# Mutating an antibody Fv against a response regulatory domain

The target is a response regulatory domain-containing protein from Desulfobotulus.

Target sequence: MSPCLYILFADPNPHICQLLQRELRMLPCRALTFCTGYALMERIQQDTRKGTIPDLVVLDPDLADIRREDLLAALHMQLPATPLVLHSLHAGQRHRMDIPLPPLLIFMEKNSSSHIRIRRLIETRIQWQGDH

Starting Fv, numbered sequentially along each chain: VH: QVQLQQSGPELVRPGASVKMSCKASGYTITNYAMHWVKQRPGQALEWIGMIDYFLRYKTLNQKFRGKATLNVDKSSNTAYMQLSSLTSEDSAVYYCARDDYGVFYWGQGTTLTVSS VL: DIQMTQSPASLSASVGETVTITCRASENINNTLTWYQQKQGKSPQLLVYNADSLEEGVPSRFSGSGSGTQFSLKINSLQPEDFGGYFCQHLDFDLSTFGGGTKLEVK

The two are predicted to dock like this:
């Protein structure tokens, strides 16, 4: 049996967090949501001490309590092998990478249908693990 | 230096299948999404689909569902696309492209000719 | 799905002229618009990304502008090597949409 996916969400808008939780409620995954960068990083640190690593992190990088660059650097340091989806209103195409950030960054524009695309991403990943 | 080396031209019969390769050098193929694009002579580009091995995600343009299959072989650092049930409409140049944060860096293309 | 409408489909111009090619997105895509040049029989080459950022090594006579739904590629003082194909692209993770392309021909 494939292990249940463990997914962390961070978004400053609690309605987005609630929407994402609802979208995933019937999937075989464990999804936790956070509204601040501090809360997200605290959970990652606690999990790391227990040897628990999330399978995916989906976040709005523009959280109120931490600068985008500092958050991404901290995530890369703590979770170097975890894919990171940047779910942002202003995702942009190309970013300057003066520091070698992981090529695991995925940019997805936040809009009225992006929660469905996030669900599809997770569903496809569940299917992928079940087939291998 | 990042490079995408695609396999050579293919001449195949209708109804057959073909498997094209796209070998990456200068980076680890599993760390970036790979896209595939079709271009018939004198026509616009058509997006076929994408695969991201590390994310364990792949999807196809609906037009190519049942036609194309995308895979990545981590050990050879190579992406593959298989086209099945070939017809003359499948005669085209096919590109692989690395997704570099929303822009494509393209391979040189593989020409497929489907001829009876 | 986002649709990209590129115009004109064909354009004739002389060396030294200035030309403008446009792409319209069916909905707001902010600045996530890329321009490529494609010579006959060759793979596309990146010109402009993020709507207005010129790729390294691309001549400064090329410039991109626009945001939201309207975008333009401008080529000042055309050179002989500038004739060929041009197209725009919007890419958002797992969906790519291309403009229909513009063939720039010598008059």
């Amino acid at each position: 049996m494939s292990p249940c996916l463990y997914i962390l969400f961070a978004d400053p808008n609690p309605h987005i967090c609630q929407l994402l939780q609802r979208e995933l409620r019937m999937l075989p995954c464990r999804a936790l949501t956070f509204c601040t960068g501090y809360a997200l990083m605290e959970r990652i640190q606690q999990d790391t001490r227990k040897g628990t690593i999330p399978d995916l992190v989906v976040l709005d990088p523009d959280l109120a309590d931490i600068r985008r660059e500092d958050l991404l650097a901290a995530l890369h340091m703590q979770l170097p092998a975890t894919p990171l989806v940047l779910h942002s209103l202003h995702a942009g195409q190309r970013h300057r990478m003066d520091i070698p950030l992981p090529p695991l960054l995925i940019f997805m524009e936040k809009n009225s249908s992006s929660h469905i695309r996030i669900r599809r991403l997770i569903e496809t990943r569940i299917q992928w693990q079940g087939d291998h | 230096q990042v490079q995408l080396q695609q396999s050579g031209p293919e001449l195949v019969r209708p109804g057959a299948s073909v498997k094209m390769s796209c070998k990456a050098s200068g980076y680890t193929i599993t760390n970036y999404a790979m896209h595939w694009v079709k271009q018939r002579p004198g026509q616009a580009l058509e997006w076929i689909g994408m695969i991201d091995y590390f994310l364990r995600y792949k999807t196809l343009n609906q037009k190519f569902r049942g036609k194309a299959t995308l895979n990545v072989d981590k050990s050879s650092n190579t992406a593959y696309m298989q086209l099945s049930s070939l017809t003359s409409e499948d005669s085209a140049v096919y590109y692989c492209a690395r997704d570099d944060y929303g822009v494509f860096y393209w391979g040189q293309g593989t020409t497929l000719t489907v001829s009876s | 799905d986002i649709q990209m409408t590129q115009s004109p489909a064909s354009l004739s111009a002389s060396v030294g002229e200035t030309v403008t090619i446009t792409c319209r997105a069916s909905e707001n895509i902010n600045n996530t618009l890329t321009w490529y040049q494609q010579k006959q029989g060759k793979s596309p080459q990146l010109l402009v990304y993020n709507a207005d950022s010129l790729e390294e090594g691309v001549p400064s006579r090329f410039s991109g502008s626009g945001s939201g739904t309207q975008f333009s590629l401008k080529i000042n003082s055309l050179q002989p090597e500038d004739f060929g194909g041009y197209f725009c692209q919007h890419l958002d993770f797992d969906l790519s949409t291309f403009g229909g392309g513009t063939k720039l021909e010598v008059k």

All structures here are computer models, and every effect on binding is predicted from them rather than measured.

## Around target Gln93, Arg94 and Arg117

The first mutant combines VL Leu33Ile and VL Leu95Tyr, replacing leucines that only graze target Gln93 and Arg117, respectively. It is predicted to bind about as well as the starting design, which remains the incumbent, the best design so far. The isoleucine still grazes Gln93 and the tyrosine finds no lasting partner, suggesting that both positions are peripheral.

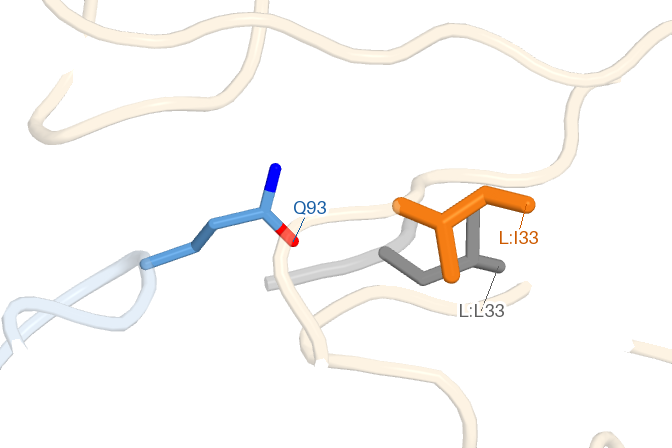
VL Leu33Ile beside target Gln93, with the old side chain gray, the new one orange and the target residue blue. Throughout, dashed lines are the polar contacts of just the one model drawn; the description keeps to bonds found in a majority of the models.

VH Tyr57Glu removes a ring lying against target Leu121 and Thr124, while VH Gly102Ile replaces a glycine whose backbone hydrogen-bonds to target Gln93. Predicted binding is much worse, and the Fv cannot be placed reliably. A charge beside leucine or crowding at the glycine could be responsible.

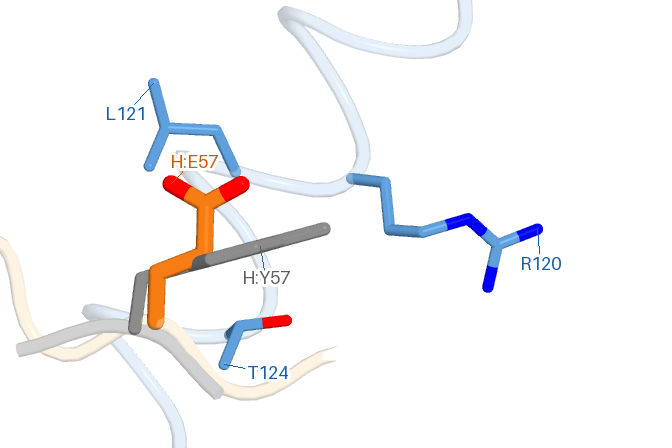
VH Tyr57Glu, laid onto the incumbent's pose, with target Arg120, Leu121 and Thr124.

VH Asp100Trp and VL Asp94Gly replace aspartates that form salt bridges with target Arg94 and Arg117, respectively. This mutant is predicted to bind much worse. No dependable complex emerges, so lost charge pairing cannot be separated from the tryptophan's bulk.

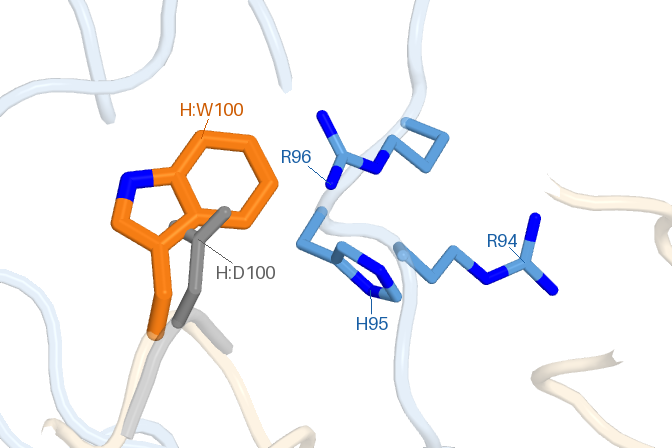
VH Asp100Trp near target Arg94, His95 and Arg96.

VH Tyr101Thr changes a ring resting on target Leu105 and Phe107, and VH Tyr105Phe changes one hydrogen-bonded to target Arg94. With them comes VL Phe93His, at a contact with target Ile106, Met108 and Leu121. The trio is predicted to bind far worse, with no trustworthy pose. Threonine and histidine may cover the target's hydrophobic strand poorly.

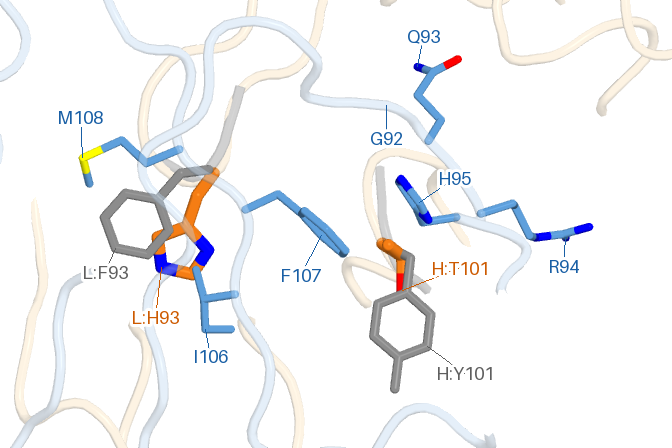
VH Tyr101Thr and VL Phe93His with target Gly92 to His95 and Ile106 to Met108.

VL Asn30Ser alters a hydrogen-bond partner of the target Leu89 backbone, and VL Glu55Val alters a salt-bridge partner of target Arg94. Predicted binding is essentially unchanged, so the incumbent stays. Both interactions disappear, as does the bridge from VH Asp100 to Arg94, while VH Tyr57 gains contact with target Arg120. These polar links may be worth little, as often happens where water competes for them.

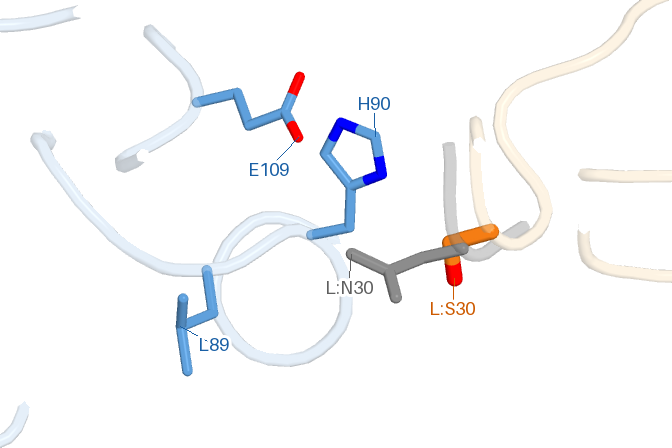
VL Asn30Ser among target Leu89, His90 and Glu109.

## CDR-H2 and the helix bearing target Trp128

VH Arg56Met replaces an arginine lying against target Arg125 and Trp128, and VL Asn31Asp replaces an asparagine brushing target Gly92 and Gln93. The pair is predicted to bind better and becomes the incumbent. Methionine keeps the same neighbors, while the aspartate makes no steady contact. Packing beside Arg125 without a repelling positive charge is a plausible benefit, although neither mutation is tested alone.

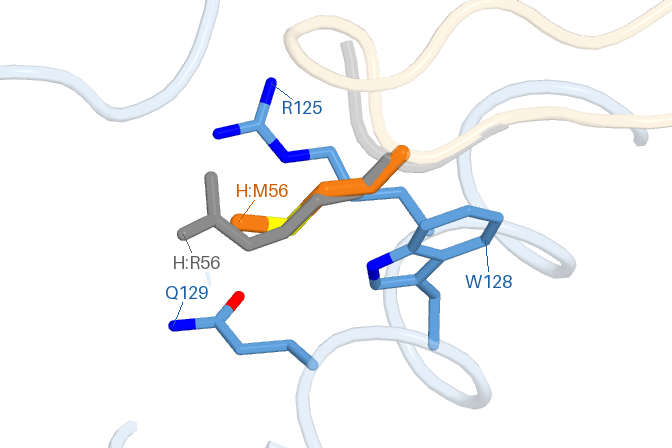
VH Arg56Met beside target Arg125, Trp128 and Gln129.

On this background, VH Tyr53Asp removes a ring from target Trp128, and VH Leu55Tyr enlarges a residue nestled among target Pro83, Ile106 and Leu121. Much worse binding is predicted, and the pose is uncertain. Aspartate cannot supply aromatic packing, and tyrosine may be too large for the leucine's niche.

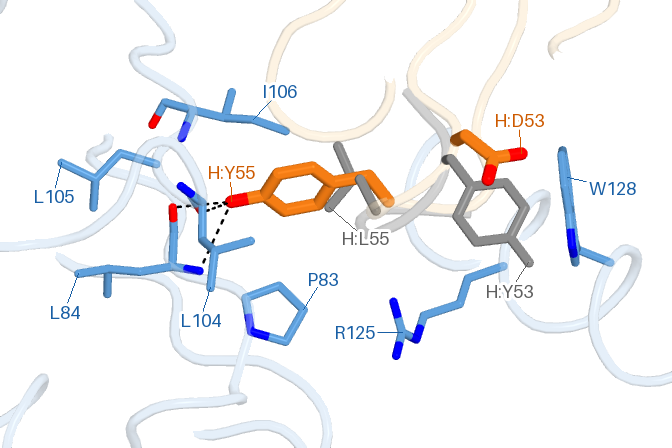
VH Leu55Tyr and VH Tyr53Asp with target residues including Pro83, Ile106, Arg125 and Trp128.

VH Ile51Tyr, VL Tyr49Asp and VL Leu95Lys change residues that touch, in turn, target Trp128, the Gln93–Arg94 pair and Arg117. Together they are predicted to bind far worse, leaving no reliable structure to inspect. Crowding at Trp128 or a lysine repelled by Arg117 could contribute, but no single mutation can be blamed.

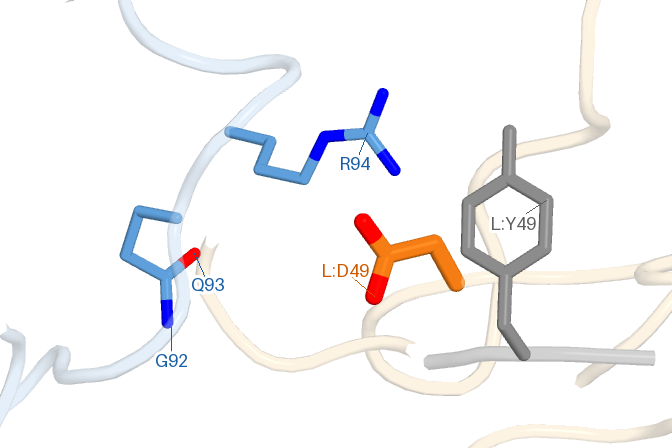
VL Tyr49Asp near target Gly92, Gln93 and Arg94.

## CDR-H3 and target Gln93 to His95

VH Val103Leu lengthens a side chain against target Gln93 and Arg94, while VL Leu95Val shortens one that now rests on target Arg117. The prediction is worse binding. The new valine loses Arg117, the new leucine keeps only Arg94, and Gln93 loses its hydrogen bonds with VH Gly102 and VL Asn50. The larger residue may nudge this short target helix away.

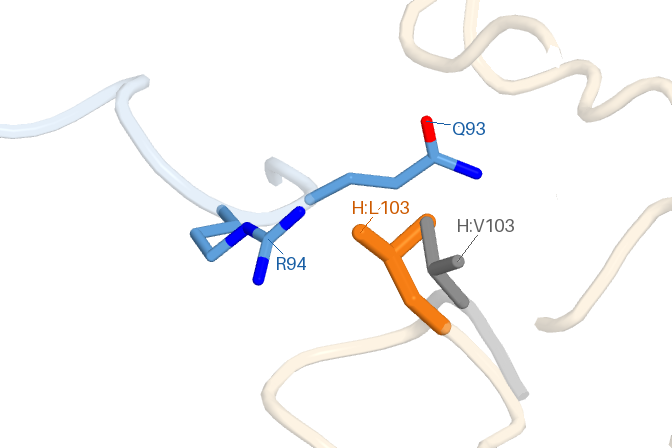
VH Val103Leu beside target Gln93 and Arg94.

VH Tyr101Arg replaces a residue that touches target Phe107 and shares a backbone hydrogen bond with Arg94. Its companion, VL Tyr49His, changes a ring against target Gln93 and Arg94. This mutant is predicted to bind worse. The arginine contacts target Arg94, His95 and Leu101 but leaves Phe107, the histidine meets His95, and VH Gly102 and VH Val103 lose their contacts. The new interactions apparently do not repay the lost packing.

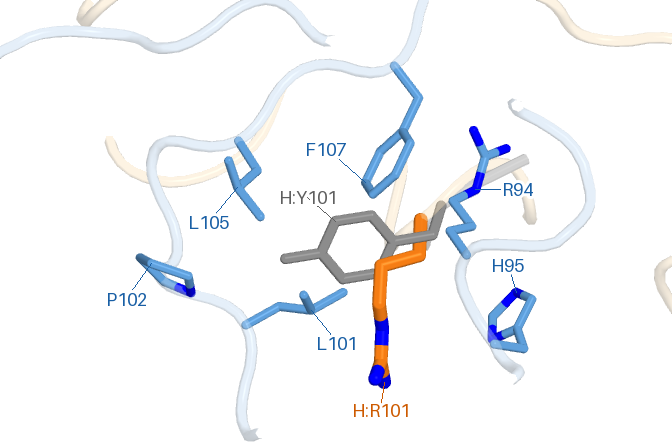
VH Tyr101Arg with target residues including Arg94, His95, Leu101 and Phe107.

VH Leu55Met changes the contact with target Pro83, Ile106 and Leu121, VH Val103Ala trims the one with Gln93 and Arg94, and VL Asn50Phe replaces a hydrogen-bond partner of Gln93. Modelled binding is far worse, with no credible placement of the Fv. A phenyl ring may fit that polar site badly, though the other mutations could also matter.

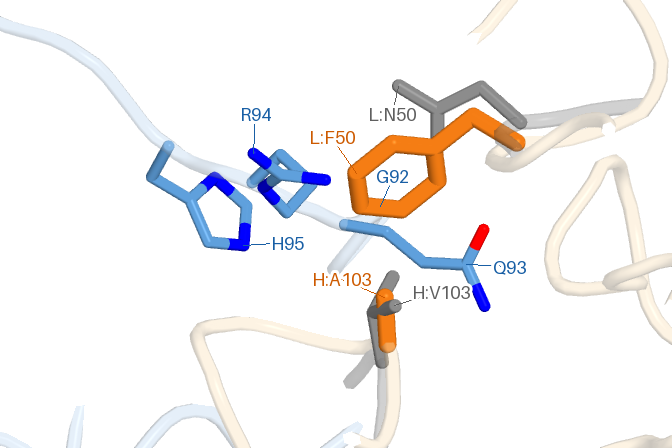
VL Asn50Phe and VH Val103Ala, laid onto the incumbent's pose, with target Gly92 to His95.

## The VL loops and target Ile106 to Glu109

VH Asp52Thr, VH Tyr57Phe and VL Thr32Trp come together. The aspartate grazes target Ile106, the tyrosine lies on Leu121 and Thr124, and the threonine touches Gln93. The mutant is predicted to bind much better, and all three mutations enter the incumbent.

The tryptophan spreads across target His90, Ala91, Phe107, Met108 and Glu109 and hydrogen-bonds to the Leu89 backbone. The phenylalanine keeps the helix contacts and adds target Arg120. Elsewhere, VH Asn31 gains a backbone hydrogen bond with target Leu104 and VH Phe54 reaches Leu105 and Ile106, while CDR-H3 gives up hydrogen bonds to Gln93 and Arg94. An indole offers both a broad surface and a hydrogen-bond donor, making it an attractive explanation, but the gain belongs to the set.

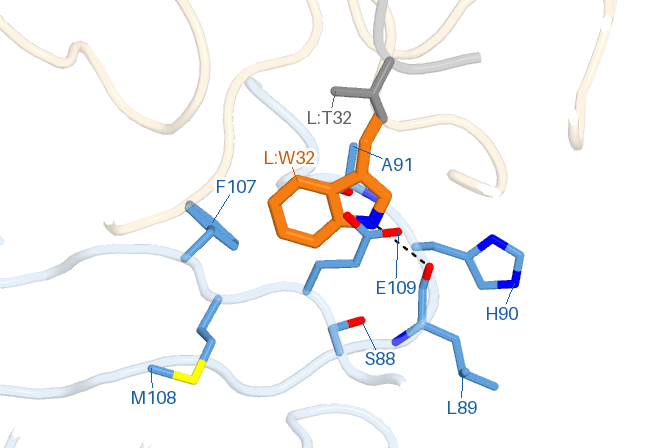
VL Thr32Trp with target Ser88 to Ala91 and Phe107 to Glu109.

VL Asn50Trp enlarges a residue now touching target Ala91. VL Phe93Trp enlarges one that sits on target Ile106, Met108 and Leu121 and pairs its backbone with Phe107. Binding is predicted to be worse. VL Trp50 adds target Gly92, His95 and Arg96, while VL Trp93 keeps the packing but loses the backbone hydrogen bond. Extra bulk may disturb the fit along the strand.

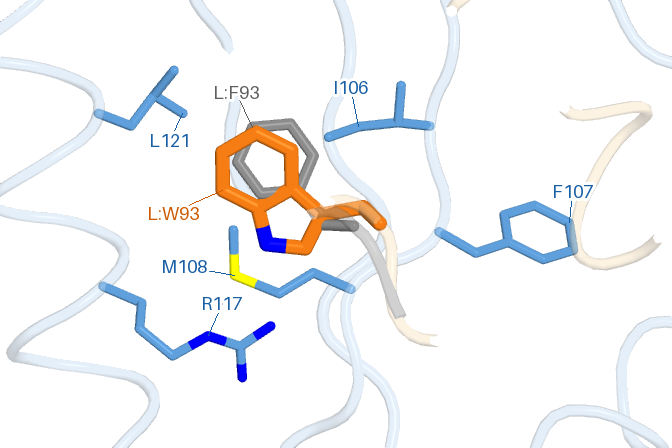
VL Phe93Trp with target Ile106, Phe107, Met108, Arg117 and Leu121.

VL Phe93Leu changes that same phenylalanine, alongside VL Asp92Tyr, whose aspartate bridges to target Arg117 and hydrogen-bonds to the Glu109 backbone despite their like charges. The pair is predicted to bind much worse and yields no convincing pose. Losing the salt bridge, the ring on the strand, or both could explain it.

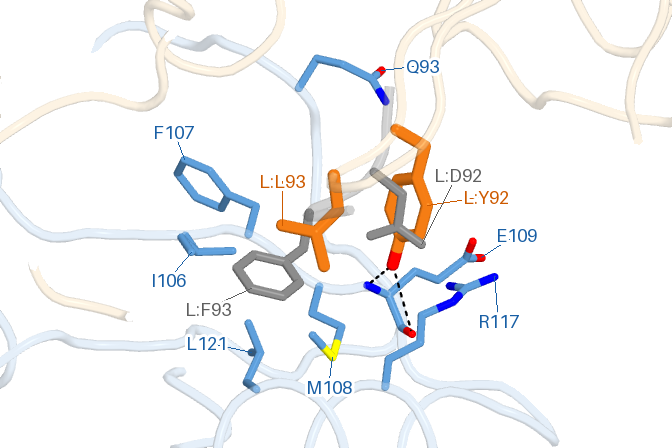
VL Asp92Tyr and VL Phe93Leu with target residues including Ile106, Met108, Glu109 and Arg117.

## Facing target Arg94, Arg96, Arg117 and Arg120

VL Glu55Asp shortens a residue that currently has no stable partner, and VL Glu56Gln neutralizes one salt-bridged to target Arg96. Predicted binding stays about the same, and neither is kept. Neither new residue holds a target contact, so the Arg96 bridge appears dispensable.

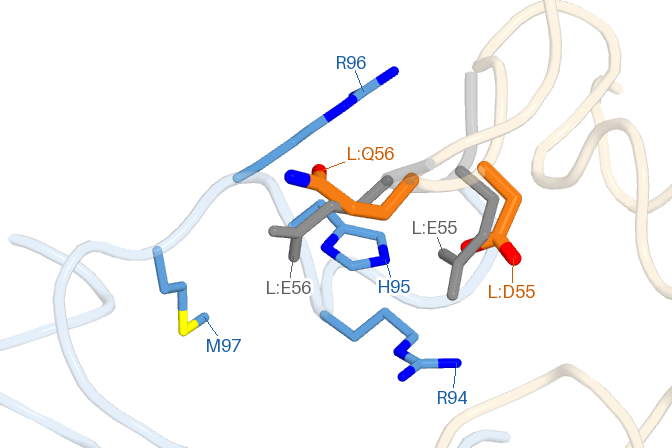
VL Glu55Asp and VL Glu56Gln near target Arg94 to Met97.

VH Val103Asn replaces a valine now lacking steady contact, while VL Asp94Phe replaces an aspartate bridging to target Arg117 and Arg120. Far worse binding is predicted. The asparagine merely brushes target His95, and the phenylalanine settles on Met108 and Leu121. Hydrophobic contact seems a poor substitute for this charge pairing, consistent with the earlier mutant containing VL Asp94Gly.

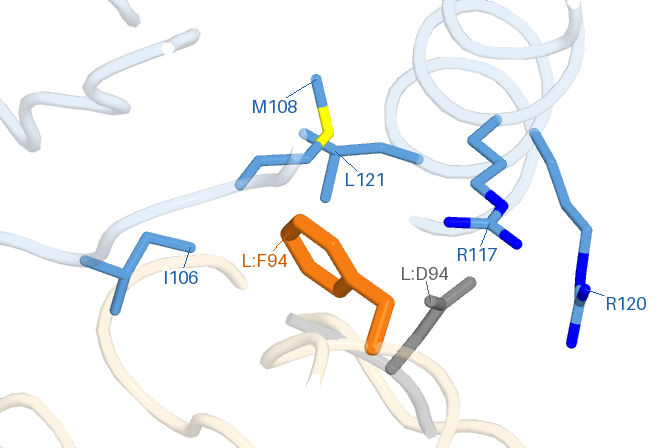
VL Asp94Phe with target Ile106, Met108, Arg117, Arg120 and Leu121.

VH Asp99Asn and VL Tyr49Asp change residues that now only skim target Ile106 and Arg94, respectively. This mutant is predicted to bind better and becomes the incumbent. The asparagine still skims Ile106, while the new aspartate forms a salt bridge with Arg94 and a hydrogen bond with His95. Those bonds may help, as may removing a charge near Ile106. VL Tyr49Asp also appears in an earlier mutant predicted to bind far worse, so companions and background evidently matter.

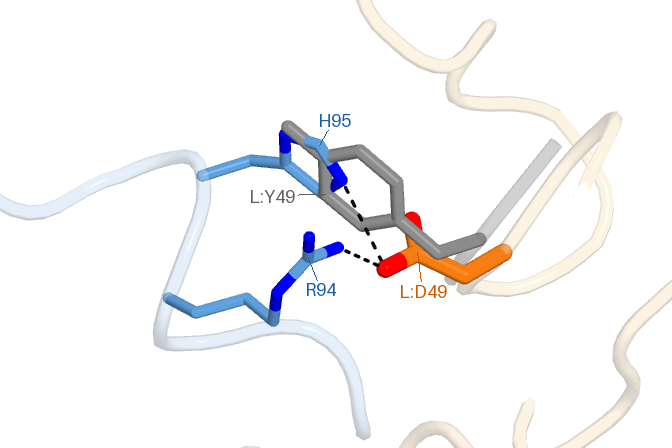
VL Tyr49Asp beside target Arg94 and His95.

## The whole interface

This incumbent is the best design overall and is predicted to bind much better than the start, in a confidently modelled complex. It carries Asp52Thr, Arg56Met, Tyr57Phe and Asp99Asn in VH, and Asn31Asp, Thr32Trp and Tyr49Asp in VL.

Final Fv: VH: QVQLQQSGPELVRPGASVKMSCKASGYTITNYAMHWVKQRPGQALEWIGMITYFLMFKTLNQKFRGKATLNVDKSSNTAYMQLSSLTSEDSAVYYCARNDYGVFYWGQGTTLTVSS VL: DIQMTQSPASLSASVGETVTITCRASENINDWLTWYQQKQGKSPQLLVDNADSLEEGVPSRFSGSGSGTQFSLKINSLQPEDFGGYFCQHLDFDLSTFGGGTKLEVK

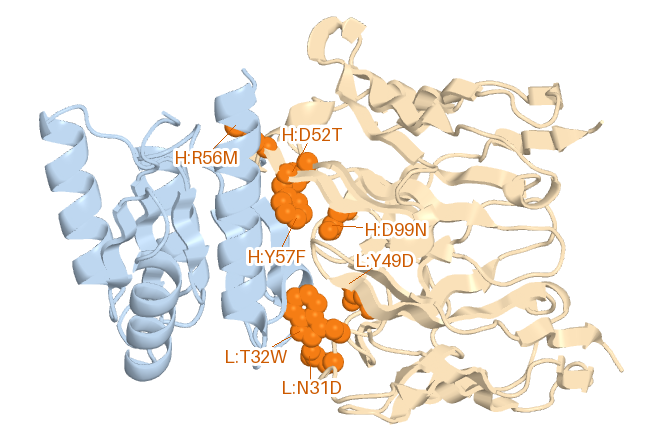
The final complex, with the target pale blue, the Fv pale orange and side chains that differ from the start as orange spheres.

The predictions favor hydrophobic cover on and around the target strand from Leu105 to Glu109, supplied by aromatic VH Phe54, VH Tyr101, VL Trp32 and VL Phe93, with VH Leu55 alongside. Against the target helix from Arg120 to Gln129, they favor uncharged packing from VH Met56 and VH Phe57, with VH Ile51 and VH Tyr53 retained at Trp128. They also favor well-placed acids: VL Asp92 and VL Asp94 at target Arg117 and, in the final setting, VL Asp49 at Arg94. The salt bridges from VL Glu55 and VL Glu56 seem less important.

The predictions argue against removing the acids facing Arg117, making the strand-covering rings polar, or adding bulk at VH Leu55, VH Val103, VL Asn50 and VL Phe93. Because every mutant combines mutations, each of these single-position preferences remains an inference.